# A nanobody against a bacterial DUF3310 domain-containing protein

The target, a DUF3310 domain-containing protein: MLDAINPNHYKSGDMQCIDSIKASMSEEAYRGYLKGSAQKYLWRYEDKHENQSEDLKKAEWFLKKLIEEVNNAGVS

The starting nanobody, numbered sequentially along its chain: QVQLQESGGGLVQPGGSLRLSCAASGSIAGTLFLGWYRQPPGKQREWVATIDEDSDTIYADSVKGRFAISRDNAKNTVYLQMNDLKPEDTAVYYCNADDMDSNSWGQGTQVTVSS

A model of the two together, with the target as the first chain:
Amino acid sequence: MLDAINPNHYKSGDMQCIDSIKASMSEEAYRGYLKGSAQKYLWRYEDKHENQSEDLKKAEWFLKKLIEEVNNAGVS
Amino acid sequence: QVQLQESGGGLVQPGGSLRLSCAASGSIAGTLFLGWYRQPPGKQREWVATIDEDSDTIYADSVKGRFAISRDNAKNTVYLQMNDLKPEDTAVYYCNADDMDSNSWGQGTQVTVSS
């Protein structure tokens, strides 16, 4: 699969876990996962004693991934 | 970046079991994703299993029901329990810590399943 999609660029050190998660589910399920993850971290940061902004950064990261998915679906 | 060291690989017969360990040099409690990948002989590295910060797990279809990933944040260690091993599970297994745009890999441990 990876060779057929990207045959000349084996980058094991650049492989992202989120890409593997995306490959494990349908597009709809993946968007739901991204949305749910962003919601989780938005709700969670209020319960922390330290590093509240870290949860907000995680929420932002998942939201950015969801934006990418929505943009890619619009292009295809 | 956290440093990762795998152990527990070896030679095992089909149907056997192995438990891989991945020791981290620092705290993994806040790490978004921890996982295992493998590189079979002559093939690209492929994903095996992921465990998130809440200990929710996702597995590649080829290992579902046979492999179990777990994390022990107090020991800064990730585990992969491999049961019912098959020759196609032969690979170098790599531990991975993936925290948004930060990505760390272990050195790998060889697992060989041969009759």
């Amino acid at each position: 699969m990876l060779d057929a999609i990207n045959p000349n660029h084996y980058k094991s050190g650049d492989m992202q876990c989120i890409d593997s998660i995306k490959a494990s589910m349908s597009e709809e399920a993946y968007r739901g996962y991204l949305k749910g993850s962003a919601q989780k971290y938005l709700w969670r940061y209020e319960d922390k004693h330290e590093n509240q902004s870290e949860d907000l950064k995680k929420a932002e990261w998942f939201l950015k991934k969801l934006i990418e998915e929505v943009n890619n679906a619009g292009v295809s | 970046q956290v440093q990762l060291q795998e152990s527990g690989g070896g030679l095992v017969q089909p149907g056997g079991s192995l438990r891989l360990s991945c020791a981290a040099s620092g705290s993994i409690a806040g790490t978004l994703f921890l996982g295992w990948y493998r590189q079979p002989p002559g093939k690209q590295r492929e994903w095996v299993a992921t465990i998130d910060e809440d200990s929710d797990t996702i597995y590649a279809d080829s290992v579902k029901g046979r492999f179990a990933i777990s994390r022990d944040n107090a020991k800064n260690t990730v585990y992969l329990q491999m049961n019912d091993l098959k020759p196609e599970d032969t690979a170098v297994y790599y531990c991975n810590a993936d925290d948004m745009d930060s990505n760390s890999w272990g050195q790998g441990t060889q697992v060989t399943v041969s009759s």

Nothing here was measured in an experiment; every structure and binding effect is a computed prediction.

## The CDR1 and CDR3 loops

We began with two swaps in the binder's CDR1, Leu32 to Ile and Phe33 to Gly, and the prediction was essentially unchanged. Ile32 still lay against the target's Trp61 and Phe62. Gly33 gave up the ring's packing on those residues and on the target's Cys17, Ile18 and Ile21. The binder shifted and made new hydrogen bonds elsewhere, which may have compensated. We kept the starting design.

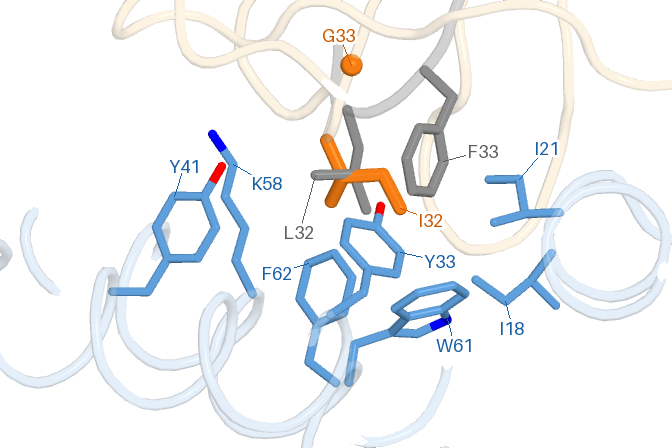
Leu32 to Ile and Phe33 to Gly near the target's Ile21, Trp61 and Phe62, with old side chains gray, new ones orange and target residues blue. These views use one predicted model apiece and draw its polar contacts as dashes; some don't hold up in repeat predictions, and the text doesn't count them.

Round two, Ala29 to Glu in CDR1 with Asp98 to Gln in CDR3, brought a predicted gain. Position 29 had no stable contact either way. Asp98 had packed on the target's Cys17 and bonded to its backbone; the longer glutamine kept both and added hydrogen bonds to the target's Gln16 and Ile18 backbone. An amide can both donate and accept, which plausibly suits this spot, though neither swap was tested alone. The pair became the best design so far.

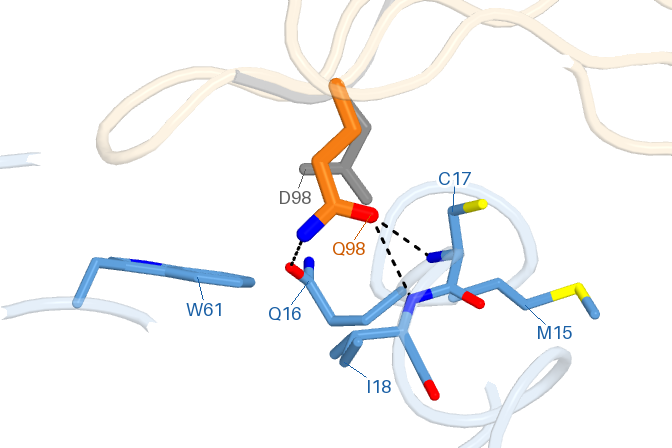
Asp98 to Gln beside the target's Gln16, Cys17 and Ile18.

Next came Leu32 to Lys with Phe33 to Tyr, a large predicted loss. No reliable pose emerged. The original pair had covered the target's Trp61 and Phe62, so a charge and a hydroxyl may have been hard to bury there.

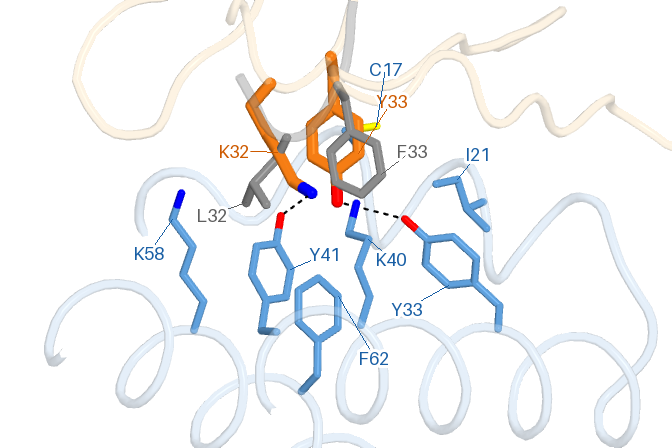
Leu32 to Lys and Phe33 to Tyr near the target's Ile21, Lys58 and Phe62.

In CDR3, Met100 to Gln gave a predicted loss. Methionine had rested on the target's Lys57, Lys58 and Trp61, and glutamine no longer packed on Lys57. An aromatic ring and the hydrocarbon stems of lysines probably suit a greasy side chain better than an amide.

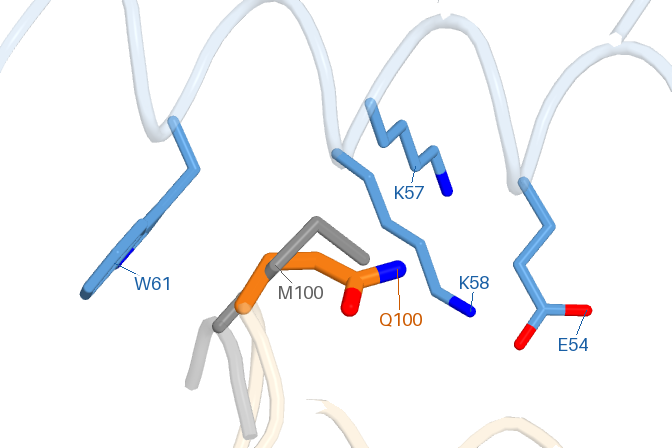
Met100 to Gln by the target's Lys57, Lys58 and Trp61.

Round five paired Phe33 to Asn with Asp54 to Glu in CDR2, and the predicted loss was large. The model could not place the binder with confidence. Phe33's hydrophobic packing and Asp54's salt bridge to the target's Lys40 had both been at stake; the first swap was chemically more drastic, but we could not separate them.

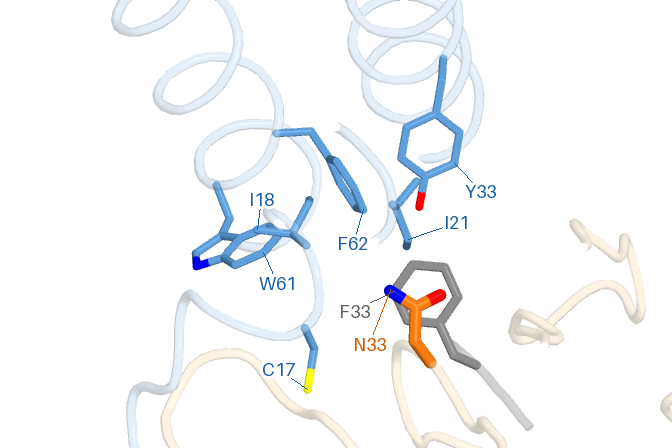
Phe33 to Asn amid the target's Cys17, Ile18, Ile21, Trp61 and Phe62.

Asn103 to Thr, in CDR3, made no real difference to the prediction. A hydrogen bond to the backbone of the target's Met15 gave way to one with its Gln16, apparently an even trade. We stayed with asparagine.

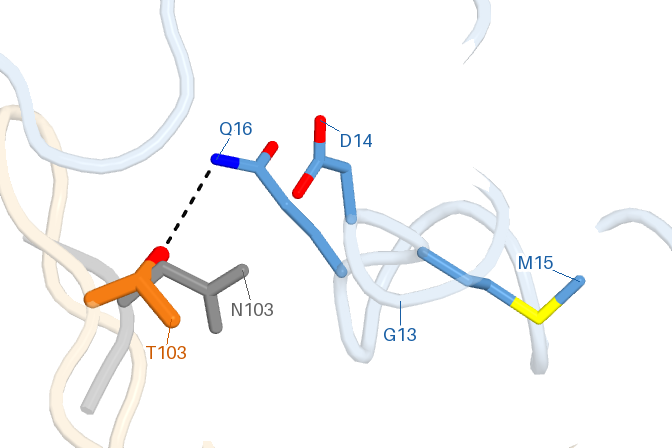
Asn103 to Thr alongside the target's Met15 and Gln16.

## CDR2 and the neighbouring CDR1 positions

Phe33 to Glu, together with Asp52 to Ala in CDR2, produced a predicted loss. The binder moved: Glu33 left the hydrophobic patch to bond with the target's Tyr30, while Ala52 packed on the target's Tyr33, which aspartate had only grazed. These contacts evidently did not repay what was lost.

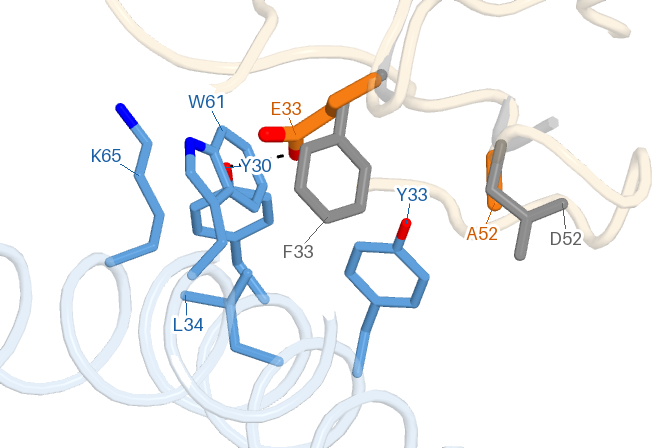
Phe33 to Glu and Asp52 to Ala near the target's Tyr30 and Tyr33, with the old binder laid onto the new pose.

Round eight tried Asp54 to Trp alone, for a predicted gain. Aspartate had formed a salt bridge with the target's Lys40. Tryptophan instead spread across the target's Lys40, Tyr41 and Arg44 and hydrogen-bonded to Tyr41, while the binder's Asp56 took over the salt bridge. Aromatic rings sit well against lysine and arginine, so the binder probably added packing without sacrificing the charge pair. This became the best design so far.

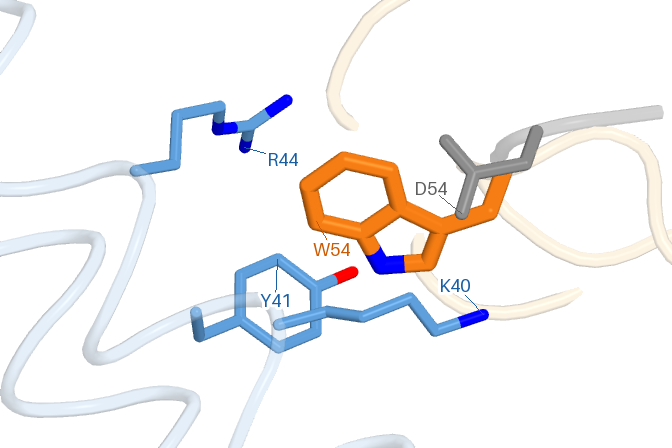
Asp54 to Trp against the target's Lys40, Tyr41 and Arg44.

A large predicted loss followed from Leu32 to Asp with Asn96 to Lys in CDR3. Asp32 exchanged packing on the target's Lys58 and Trp61 for a salt bridge to Lys58. Lys96, where asparagine had hardly made contact, reached the target's Cys17 and Met15 backbone. But the pose shifted and packing elsewhere fell away, which may have outweighed the new bonds.

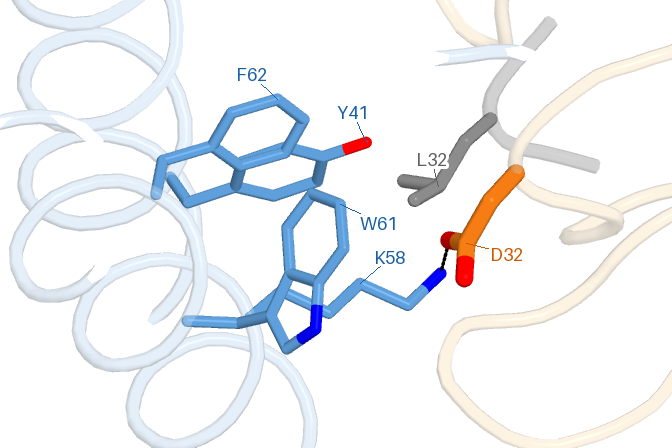
Leu32 to Asp near the target's Lys58, Trp61 and Phe62.

We then combined Leu32 to Ile with Glu53 to His in CDR2, and saw another large predicted loss. Ile32 touched the target's Phe62 in place of Trp61. His53 hydrogen-bonded to the target's Tyr41 and Arg44, but lacked glutamate's salt bridges to the target's Arg44 and Lys58. The missing charge was the likelier cause, though it was not isolated.

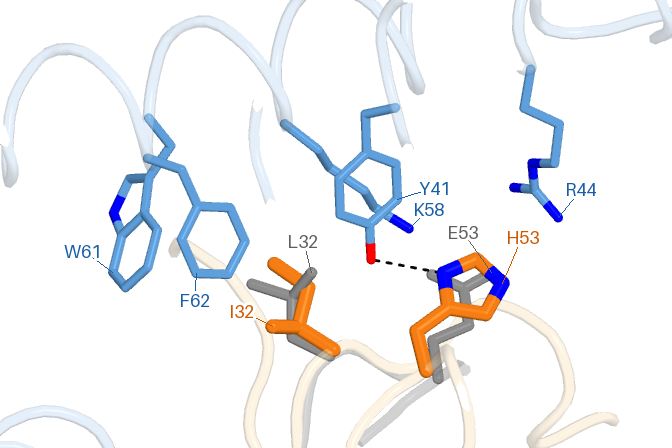
Glu53 to His and Leu32 to Ile by the target's Tyr41, Arg44, Lys58 and Phe62.

With Phe33 to Pro and Glu53 to Arg, the predicted loss was again large. No trustworthy pose was found. Proline removed the packed ring and constrained the loop, while arginine put a positive charge where glutamate had engaged the target's Arg44 and Lys58. Either might have been enough.

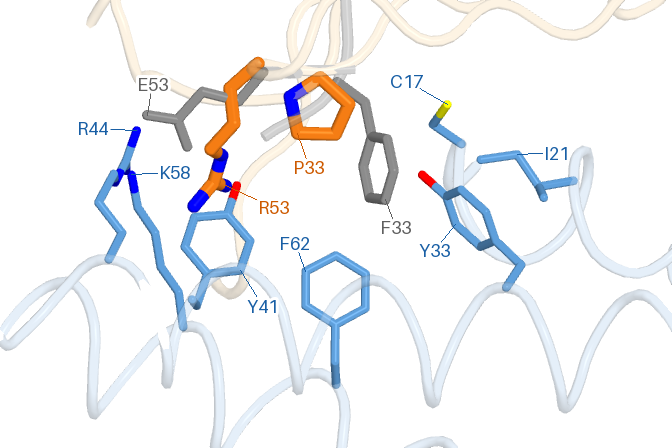
Phe33 to Pro and Glu53 to Arg near the target's Ile21, Arg44, Lys58 and Phe62, with the variant laid onto the earlier design's pose.

Round twelve took Leu32 to Asp by itself, and it was a predicted loss. The salt bridge to the target's Lys58 formed again, but leucine's packing vanished and the binder's Phe33 lost touch with the target's Ile18, Tyr33 and Trp61. Leucine may therefore help seat its neighbour. The loss was smaller than in round nine, suggesting that Lys96 had added to the damage there.

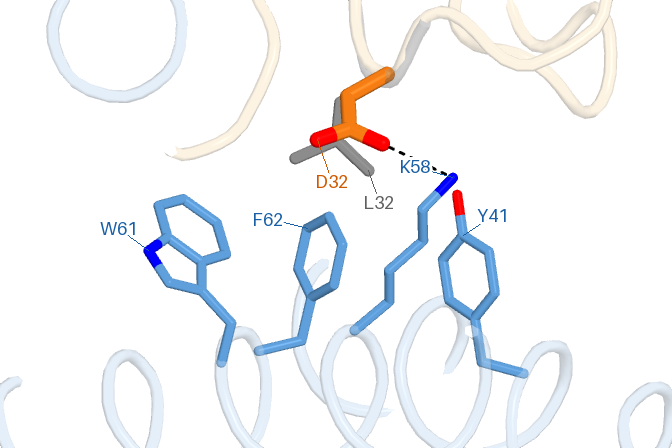
Leu32 to Asp facing the target's Lys58 and Trp61.

Leu32 to Trp with Thr50 to Asp in CDR2 ended in a large predicted loss. The binder had no dependable pose. Tryptophan may have been too bulky for leucine's place by the target's Lys58 and Trp61, or aspartate too polar where threonine had packed on the target's Cys17.

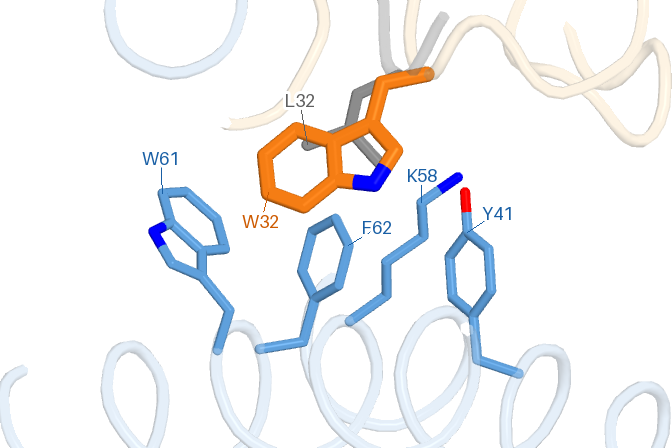
Leu32 to Trp beside the target's Tyr41, Lys58, Trp61 and Phe62.

## Around the rim of the interface

The prediction held level for Asn103 to Gln. The longer amide lost the hydrogen bond to the backbone of the target's Met15 and only brushed that loop, but the binder's Gln98 picked up a bond to the same backbone. Asparagine's bond seemed replaceable, and we did not take the swap.

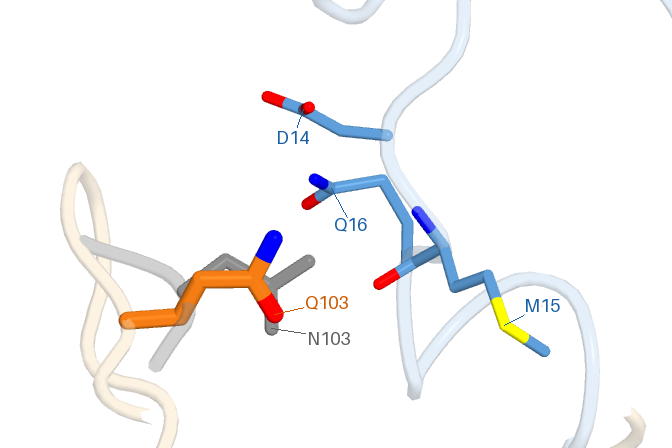
Asn103 to Gln near the target's Asp14, Met15 and Gln16.

Asp52 to Ser likewise gave neither a predicted gain nor a loss. Serine fell short of the hydrogen bond that aspartate had made to the target's Tyr33, so that bond probably contributed little. Aspartate stayed.

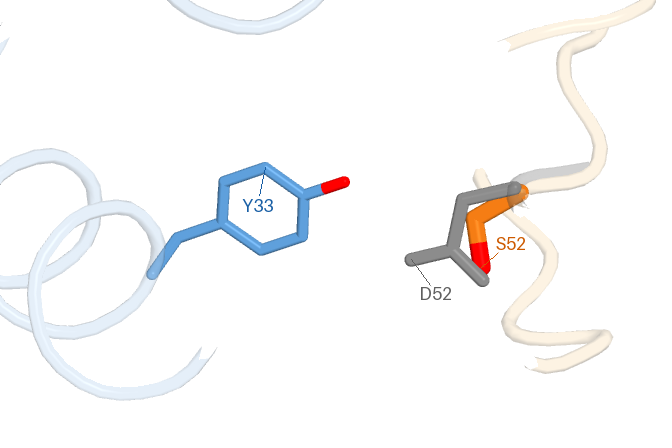
Asp52 to Ser next to the target's Tyr33.

Round sixteen, Asp99 to Gly in CDR3, delivered a predicted gain. Neither residue held a lasting contact with the target, and the contacts did not explain the result. Glycine may have let the loop relax between the binder's Gln98 and Met100. We carried it into the best design so far.

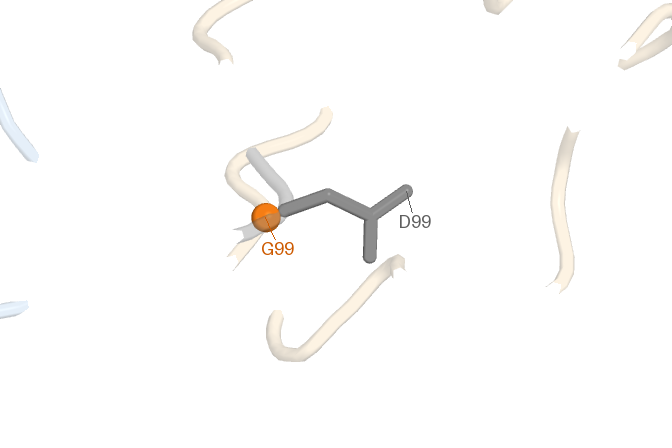
Asp99 to Gly, with no target residue close enough to be drawn.

Back in CDR1, Gly30 to Ala left the prediction where it was. Both residues merely skimmed the target's Glu54 and Lys58, so the added methyl apparently had little to do. We kept glycine.

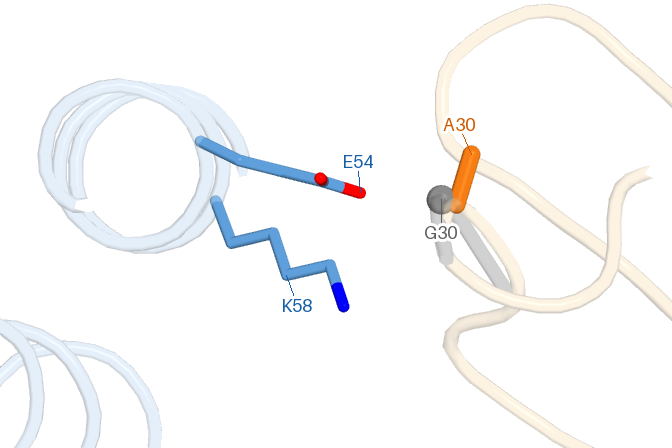
Gly30 to Ala near the target's Glu54 and Lys58.

Thr31 to Ile in CDR1, made with Trp54 to Phe, yielded a predicted gain. Position 31 scarcely met the target's Lys58 before or after. Phe54 packed on the target's Lys40, Tyr41 and Arg44 as tryptophan had, and the binder's Asp52 traded its bond to the target's Tyr33 for a salt bridge with Lys40. The smaller ring may have made room for that, although the credit belonged to the pair. Both swaps joined the best design so far.

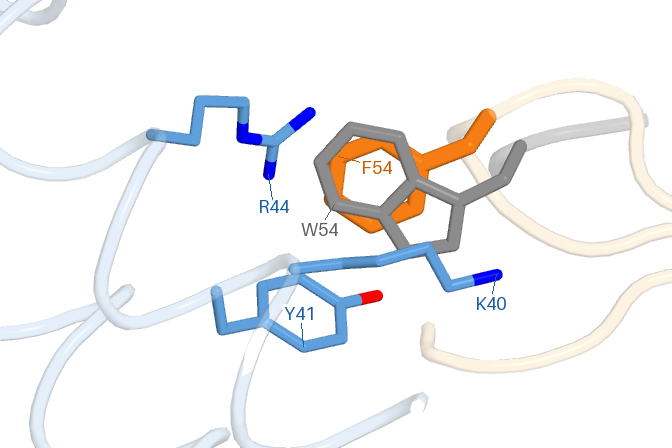
Trp54 to Phe against the target's Lys40, Tyr41 and Arg44.

Glu53 to Asp with Asn103 to Leu came out as a predicted loss. Asp53 preserved the salt bridges to the target's Arg44 and Lys58. Leucine's side chain could not replace asparagine's hydrogen bonds to the backbone of the target's Gly13 and Met15, and nearby framework packing disappeared. Since polar replacements at 103 had been tolerated, leucine may have been the problem, but the shorter acid could also have contributed.

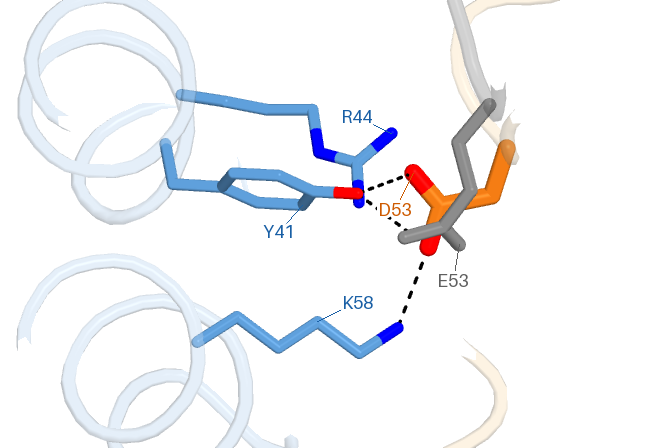
Glu53 to Asp by the target's Tyr41, Arg44 and Lys58.

## The interface as a whole

The best design overall came from round eighteen. It carried Ala29 to Glu, Thr31 to Ile, Asp54 to Phe, Asp98 to Gln and Asp99 to Gly, for a large predicted gain over the start and a confidently modelled interface.

Its sequence: QVQLQESGGGLVQPGGSLRLSCAASGSIEGILFLGWYRQPPGKQREWVATIDEFSDTIYADSVKGRFAISRDNAKNTVYLQMNDLKPEDTAVYYCNAQGMDSNSWGQGTQVTVSS

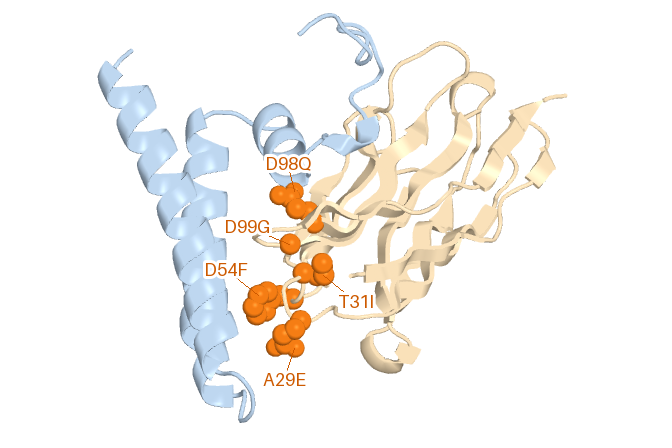
The whole final complex, with the target pale blue, the binder pale orange and side chains that differ from the start as orange spheres.

So what did this target want? The predictions favored hydrophobic cover around its Ile21, Trp61 and Phe62, supplied by the binder's Leu32 and Phe33, with Met100 also on Trp61. Charged or polar replacements at these positions went with predicted losses, though mostly in paired swaps. Ile32 with Gly33 was tolerated in a shifted pose, so the ring was not indispensable.

At the target's basic patch of Lys40, Arg44 and Lys58, the predictions favored an aromatic ring at binder position 54 among acids: glutamate at 53, and aspartates at 52 and 56, though serine also served at 52. Along the target's stretch from Gly13 to Ile18, they favored hydrogen-bonding side chains, with glutamine at binder position 98 and a small or medium polar residue at 103, plus glycine at 99. The framework's Tyr37, Arg45, Trp47 and Trp105 also made contact but were never varied.

The predictions argued against removing or reversing the negative charge at binder position 53, crowding position 96 with lysine, and giving up hydrophobic packing at 32 for a salt bridge.